# Substitutions in a nanobody designed against SdhE

The target was the FAD assembly factor SdhE from Rickettsiales.

Target sequence: MDQNNLKKKLLYQSTHRGCKELDIILGGFAEKFLMKLESKSTLDYQELLNAQDNDIYEWITKKKIPPKKYDTEILKEIISYNTKQHEKKL

Starting nanobody, numbered sequentially rather than by an antibody scheme: QVQLVESGGGLVQSGDSLRLSCTASGRTSSIRAMGWYRQAPGKRRELVADINTEDDTNYADSVKGRFTISRDNTKDTVYLQMNSLKPEDTAVYYCNAVMRRTLDEYWGKGTQVTVSS

Computed backbone of the complex, before any changes:
Amino acid sequence: MDQNNLKKKLLYQSTHRGCKELDIILGGFAEKFLMKLESKSTLDYQELLNAQDNDIYEWITKKKIPPKKYDTEILKEIISYNTKQHEKKL
Amino acid sequence: QVQLVESGGGLVQSGDSLRLSCTASGRTSSIRAMGWYRQAPGKRRELVADINTEDDTNYADSVKGRFTISRDNTKDTVYLQMNSLKPEDTAVYYCNAVMRRTLDEYWGKGTQVTVSS
Repeated sequence: MDQNNLKKKLLYQSTHRGCKELDIILGGFAEKFLMKLESKSTLDYQELLNAQDNDIYEWITKKKIPPKKYDTEILKEIISYNTKQHEKKL
Repeated sequence: QVQLVESGGGLVQSGDSLRLSCTASGRTSSIRAMGWYRQAPGKRRELVADINTEDDTNYADSVKGRFTISRDNTKDTVYLQMNSLKPEDTAVYYCNAVMRRTLDEYWGKGTQVTVSS
């Protein structure tokens, strides 16, 4: 699968979790930054999207420490993105 | 901190070409991607093209086959070669950089491209 087709699939997955909070966080992140990611970050993001929604949410909101498998630069960037979105609402 | 300086805009006729340049300075080693956005009067700013550090490129459908983004590795510079320009390409063109880790975005001041019929 070429990188453009992979990124299109990941964009769809990011916006169609079925969980309102994750659709907003992951969808917003992906719409803005997904097409700019290098190969390693794209694959790490794909792996993150394979985790269960509750786990992803708890890692992004820092309620749980992610396992090493998911403790990647991309997860840290999503955490930063989410923090900034909350600061904008204040 | 990153600063972005655009050049190369101007007034041209339909069918002409232009080449835009954007040079980054400051903490450029942390840049994830650079690219070009444009905004016409009364429209939202839209992506035109971007390029990441692996030279992966992404183009808006409206410019594919006419515009080419490229990068000069030695000068932290990106170029947008715009061929077969049309009046609907008229806009202010902005250089953009996205940083690793923070995802902070930096923007140039923009350069006007005007394509007359």

All structures and binding outcomes were computed predictions, and none was tested experimentally.

## Design 1

With tyrosine in place of the binder's Arg32 and Leu103, and lysine in place of Arg101, the nanobody was predicted to hold the target far more loosely than the starting design. Arg32 had formed salt bridges with target Glu38, Glu73 and Glu77, while Leu103 had rested against target Phe29, Phe33 and Glu77. No reliable pose emerged; lost charge pairing and crowding were both plausible causes.

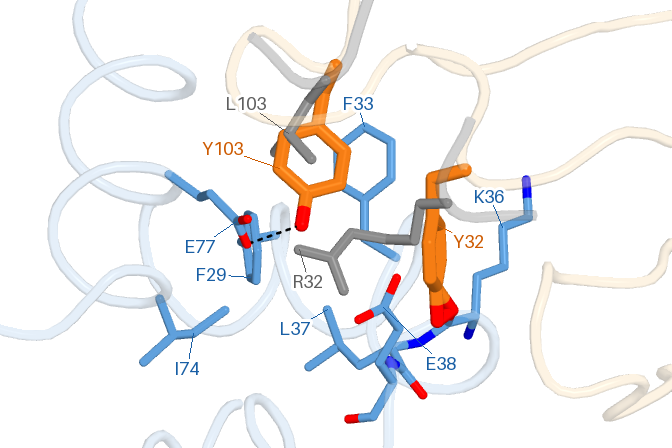
Tyrosine in place of Leu103 and Arg32, near target Phe29, Phe33 and Glu38 (old side chains gray, new orange, target blue). In every panel, a dashed line is a polar contact in that particular model; the text counts only contacts that most of the models share.

## Design 2

Serine in place of Arg32, arginine in place of Asn52 and glutamine in place of Arg100 were predicted to underperform the running best greatly. Asn52, in CDR2, had hydrogen-bonded to the backbone of target Leu37, and Arg100, in CDR3, had paired with target Glu38. The new complex could not be placed confidently, and no single cause was isolated.

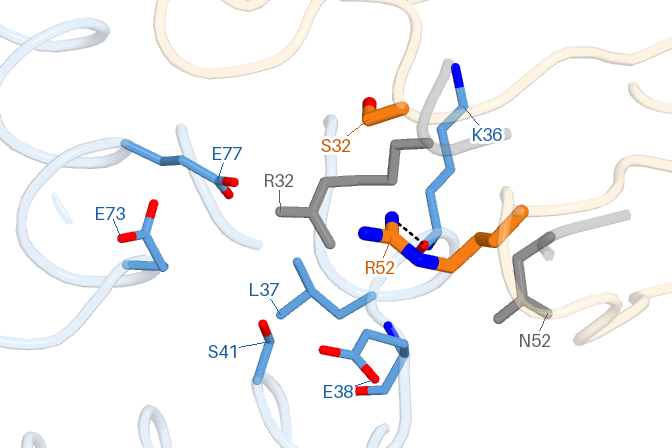
Arginine in place of Asn52 and serine in place of Arg32, near target Leu37 and Glu38.

## Design 3

Predicted affinity with glycine in place of Asp55 stood about level with that of the running best. Neither residue at this CDR2 position touched the target consistently, and the substitution was not kept.

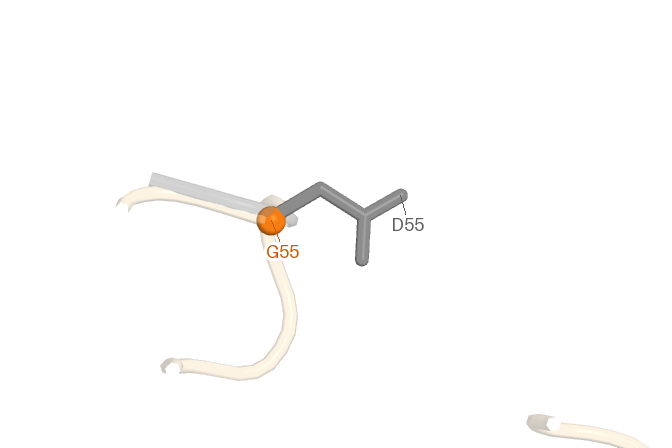
Glycine in place of Asp55, with no target residue nearby.

## Design 4

With glycine in place of Asn58, leucine in place of Arg100 and methionine in place of Arg101, the modelled binder held on far more loosely than the running best. Asn58 had lain against target Met35, and the Arg101 backbone had bonded to target Glu77. The pose was uncertain, but leucine could not have preserved Arg100's salt bridge to target Glu38.

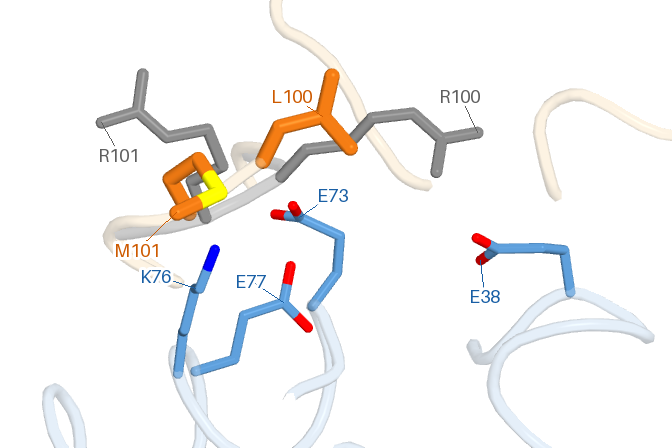
Methionine in place of Arg101 and leucine in place of Arg100, near target Glu38 and Glu77.

## Design 5

Glutamate in place of Ala33 underperformed the running best by a wide predicted margin. The new CDR1 side chain kept alanine's packing against target Lys36 and added a salt bridge to it. However, neighboring Arg32 lost its bridges to target Glu38 and Glu73, and binder Glu54 came close to target Glu38. Extra negative charge beside an acidic patch may have outweighed the new pairing.

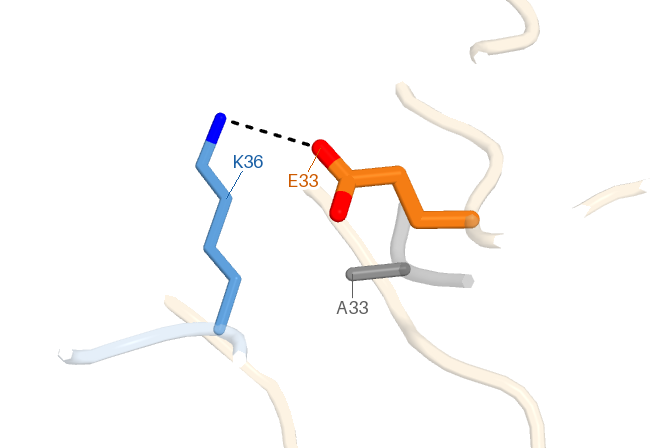
Glutamate in place of Ala33, beside target Lys36.

## Design 6

Computed affinity with isoleucine in place of Arg32 stood above that of the running best, and the substitution was carried forward. Ile32 gave up arginine's salt bridges and only grazed target Lys36 and Glu38. Meanwhile, binder Arg100 gained packing against target Glu73, and Thr102 gained a backbone hydrogen bond to target Ser80. Removing a long, charged CDR1 side chain may have let CDR3 settle against the target helix.

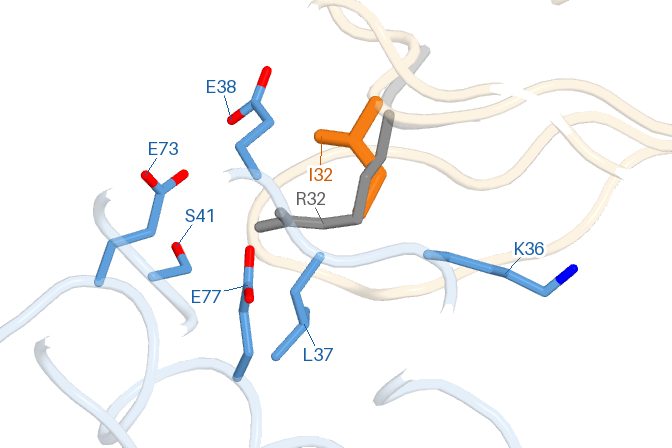
Isoleucine in place of Arg32, near target Lys36, Glu38, Glu73 and Glu77.

## Design 7

With leucine in place of Ile32 and tyrosine in place of Glu54, the binder was expected to hold on far more loosely than the running best. Glu54 had hydrogen-bonded to the backbone and side chain of target Ser39, an arrangement a bulky ring might not reproduce. No dependable pose was available to check this.

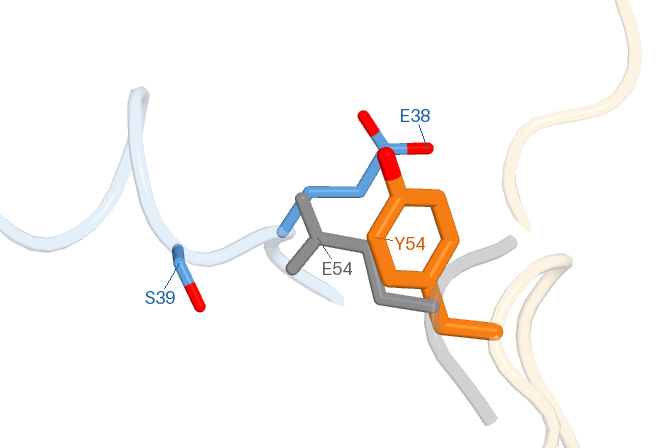
Tyrosine in place of Glu54, near target Glu38 and Ser39.

## Design 8

Phenylalanine in place of Leu103 and glutamate in place of Asp104 were predicted to underperform the running best. Phe103 kept leucine's contacts and also reached target Leu37, but Glu104 lost the salt bridge to target Lys84, and the CDR3 contacts gained in design 6 disappeared. Side-chain length may have mattered here even where charge and hydrophobicity were conserved.

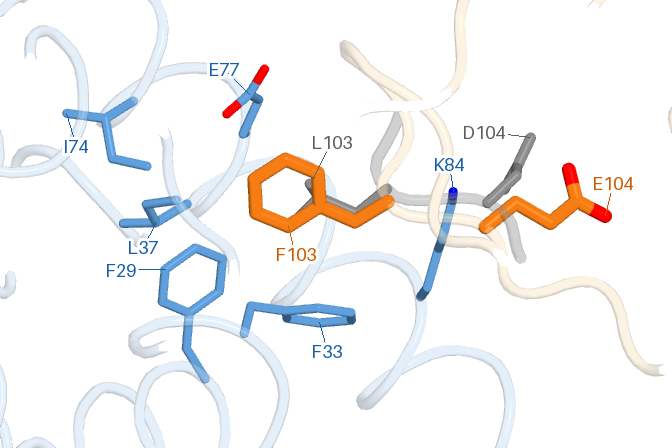
Phenylalanine in place of Leu103 and glutamate in place of Asp104, near target Phe33 and Lys84.

## Design 9

Modelled affinity with valine in place of Ile32 and serine in place of Arg100 stood far below that of the running best, and the pose was unresolved. Ile32 had made only glancing contacts, whereas Arg100 had bridged target Glu38 and Glu73, making loss of the arginine the likelier cause.

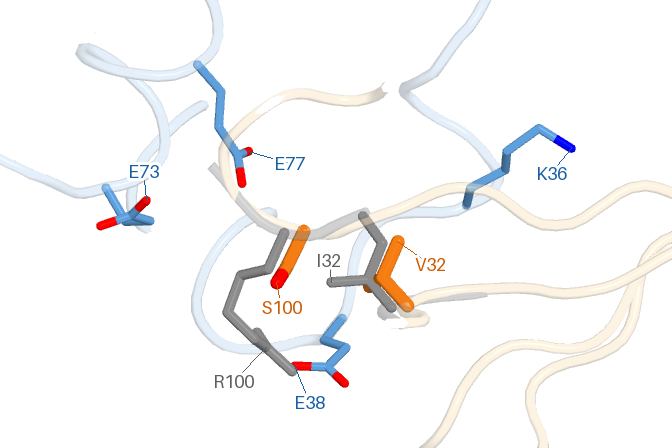
Serine in place of Arg100 and valine in place of Ile32, near target Glu38 and Glu73.

## Design 10

With lysine in place of Asp56, arginine in place of Leu103 and glutamate in place of Asp104, the predicted hold was far looser than that of the running best. Asp56 had been peripheral, but the other positions had met the target's phenylalanines and Lys84. Arginine probably suited that hydrophobic patch poorly, although no trustworthy pose showed it.

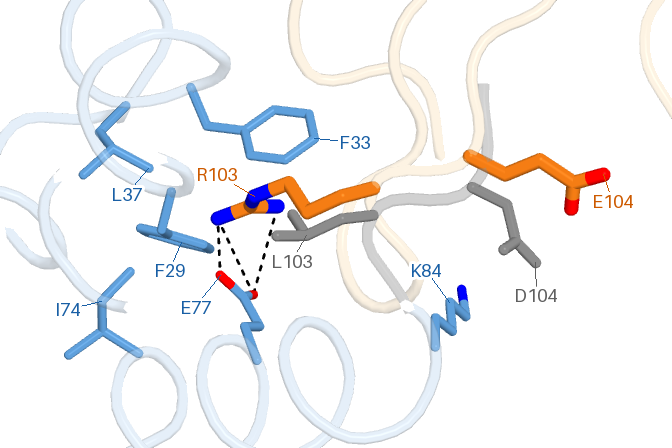
Arginine in place of Leu103 and glutamate in place of Asp104, near target Phe29, Phe33 and Lys84.

## Design 11

Asparagine in place of Asp50, tyrosine in place of Val98 and tryptophan in place of Leu103 were computed to underperform the running best. Target Lys36 lost its salt bridge to Asp50 and its hydrogen bond to framework Tyr37. Tyr98 kept valine's partners, while Trp103 bonded to target Glu77 but left target Phe29. The larger rings apparently did not compensate for the lost polar contacts.

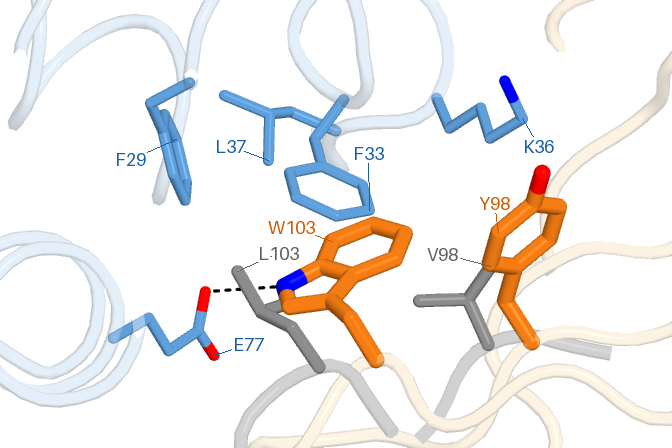
Tryptophan in place of Leu103 and tyrosine in place of Val98, near target Phe33 and Lys36.

## Design 12

Predicted affinity with alanine in place of Thr53 and valine in place of Arg101 stood above that of the running best, and both were retained. Ala53 exchanged a hydrogen bond to target Glu38 for simple packing. Val101 kept arginine's contacts with target Glu73 and Glu77 and took over from Thr102 in making a backbone hydrogen bond to target Ser80. A β-branched residue may have favored this loop shape, though its effect was not isolated.

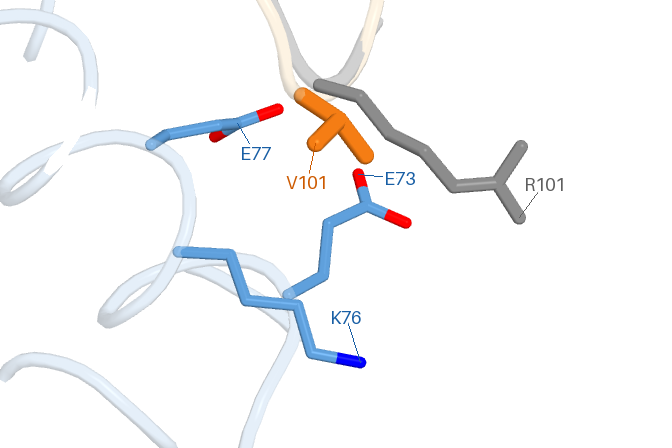
Valine in place of Arg101, near target Glu73, Lys76 and Glu77.

## Design 13

With glycine in place of Asp55 on the updated background, the binder was predicted to hold on about as tightly as the running best. The position again lacked lasting target contacts, and aspartate stayed.

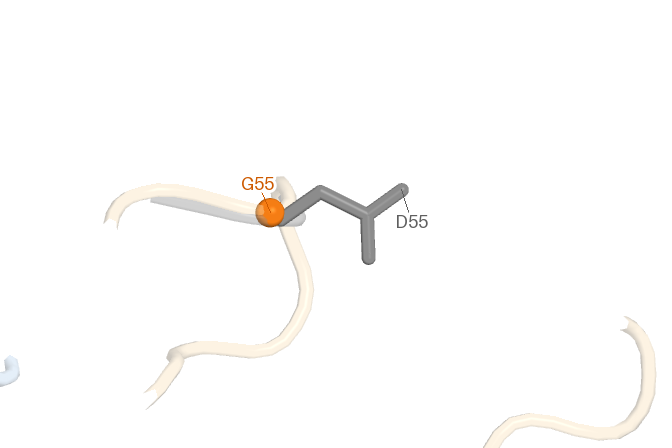
Glycine in place of Asp55, with no target residue close enough to show.

## Design 14

Isoleucine in place of Met99 was predicted to underperform the running best. Neither side chain engaged the target steadily, so contacts did not explain the result; an effect on CDR3 shape was possible.

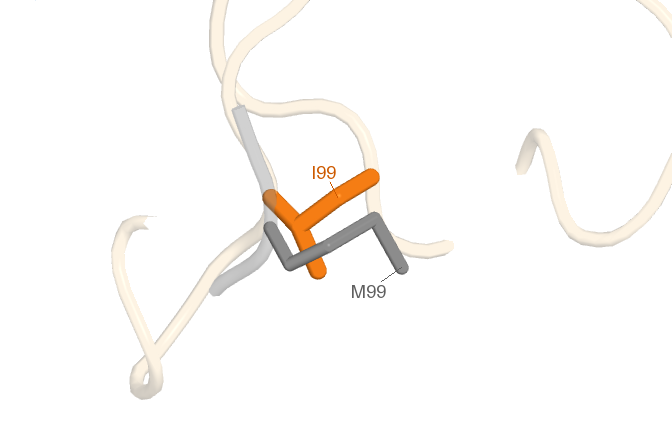
Isoleucine in place of Met99, with no target residue nearby.

## Design 15

Computed affinity with asparagine in place of Ser30, leucine in place of Ile32 and glycine in place of Asp55 stood above that of the running best, and all were kept. Leu32 brushed target Leu37 in addition to Lys36 and Glu77, while the other positions made no stable contact. Binder Glu54 lost packing against target Ser39, and Thr102 lost its backbone bond to target Lys84, so contacts did not account for the gain. Leucine's acceptance here pointed to Tyr54 as the likelier problem in design 7.

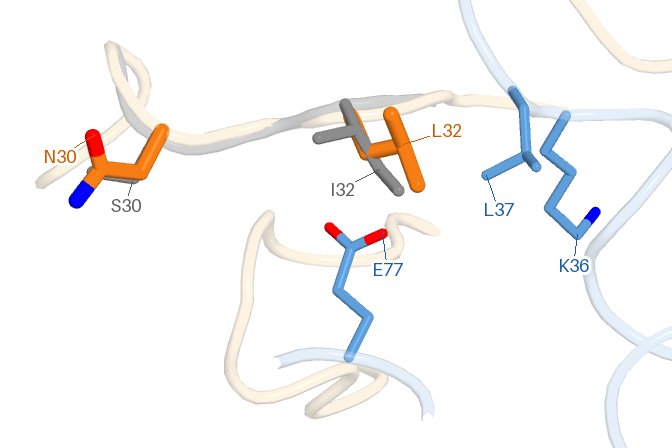
Leucine in place of Ile32 and asparagine in place of Ser30, with target Lys36, Leu37 and Glu77.

## Design 16

With serine in place of Asn30 and arginine in place of both Met99 and Val101, the modelled binder held on far more loosely than the running best. Contacts at these positions were unchanged, but Arg100 lost its salt bridge to target Glu73. Flanking it with positive charges may have displaced it.

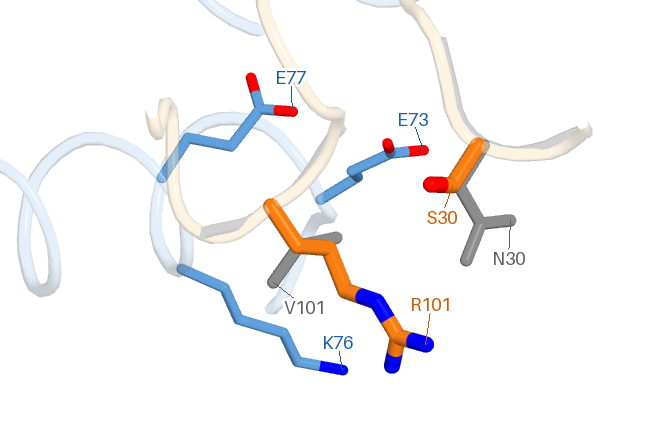
Arginine in place of Val101 and serine in place of Asn30, with target Glu73, Lys76 and Glu77.

## Design 17

Arginine in place of Leu32 and Val101, with threonine in place of Ala53, was predicted to underperform the running best substantially. These reversions restored Arg32's salt bridges to target Glu38 and Glu77. However, position 101 lost its contacts with target Glu73 and Ser80, and Arg100 no longer paired with that glutamate, suggesting that the arginines competed for one acidic patch.

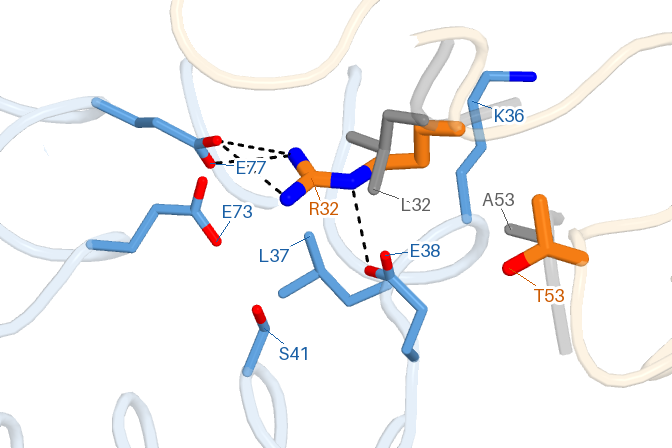
Arginine in place of Leu32 and threonine in place of Ala53, near target Leu37, Glu38 and Glu77.

## Design 18

Expected affinity with glutamate in place of Asn52 and asparagine in place of Arg100 stood far below that of the running best. Asn52 had bonded to the backbone of target Lys36 and Leu37, and Arg100 had paired with target Glu38 and Glu73. No convincing pose formed, perhaps because the changes removed a hydrogen-bond donor at position 52 and made the binder more negative opposite acidic residues.

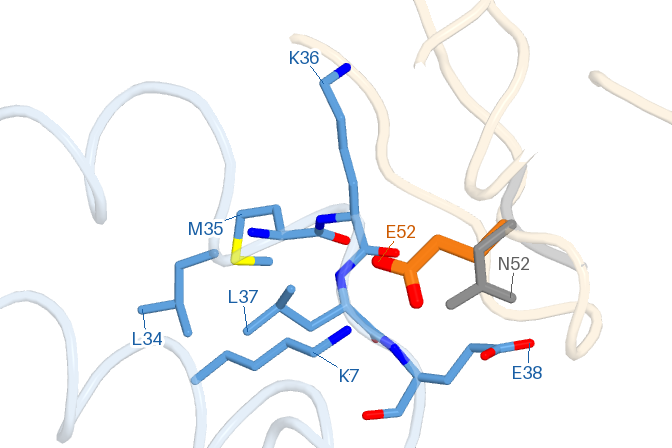
Glutamate in place of Asn52, overlaid on the earlier design's pose, near target Lys36, Leu37 and Glu38.

## What the predictions favored

Design 15 was best overall, with predicted binding far better than the start. It carried Asn30, Leu32, Ala53, Gly55 and Val101.

Final sequence: QVQLVESGGGLVQSGDSLRLSCTASGRTSNILAMGWYRQAPGKRRELVADINAEGDTNYADSVKGRFTISRDNTKDTVYLQMNSLKPEDTAVYYCNAVMRVTLDEYWGKGTQVTVSS

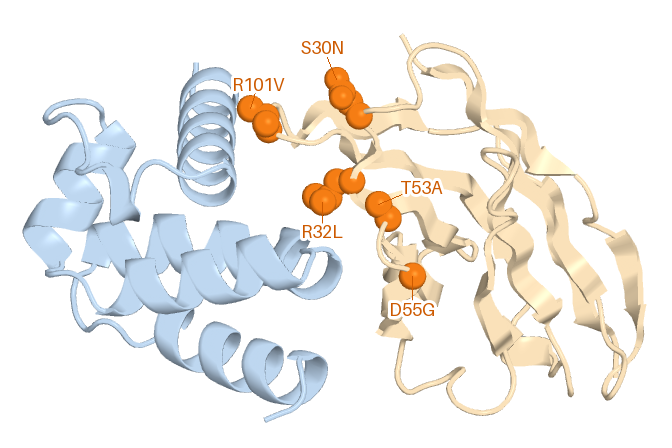
The final complex, with the target pale blue, the binder pale orange and side chains differing from the start as orange spheres.

The predictions favored a binder that surrounded target Lys36 with an acidic Asp50, a hydrogen-bonding Tyr37 and compact Ala33 and Val98. Aliphatic Leu103 covered target Phe29, Phe33 and Tyr81, while polar Asn52 and Glu54 bonded along target residues 36 to 39. Arg100 paired with target Glu38 and Glu73, and acidic Asp104 and Glu105 with target Lys84 and Lys32, respectively. The best designs had aliphatic residues at binder positions 32 and 101, the latter bonding through its backbone to target Glu77 and Ser80.

The predictions disfavored glutamate at binder position 33 and isoleucine at 99. Combined substitutions also argued, less directly, against replacing Arg100, crowding it with other arginines, altering Asp50, Asn52, Glu54 or Asp104, or putting a bulky or charged residue at 103. An added salt bridge was no guarantee of better predicted binding when neighboring contacts were lost.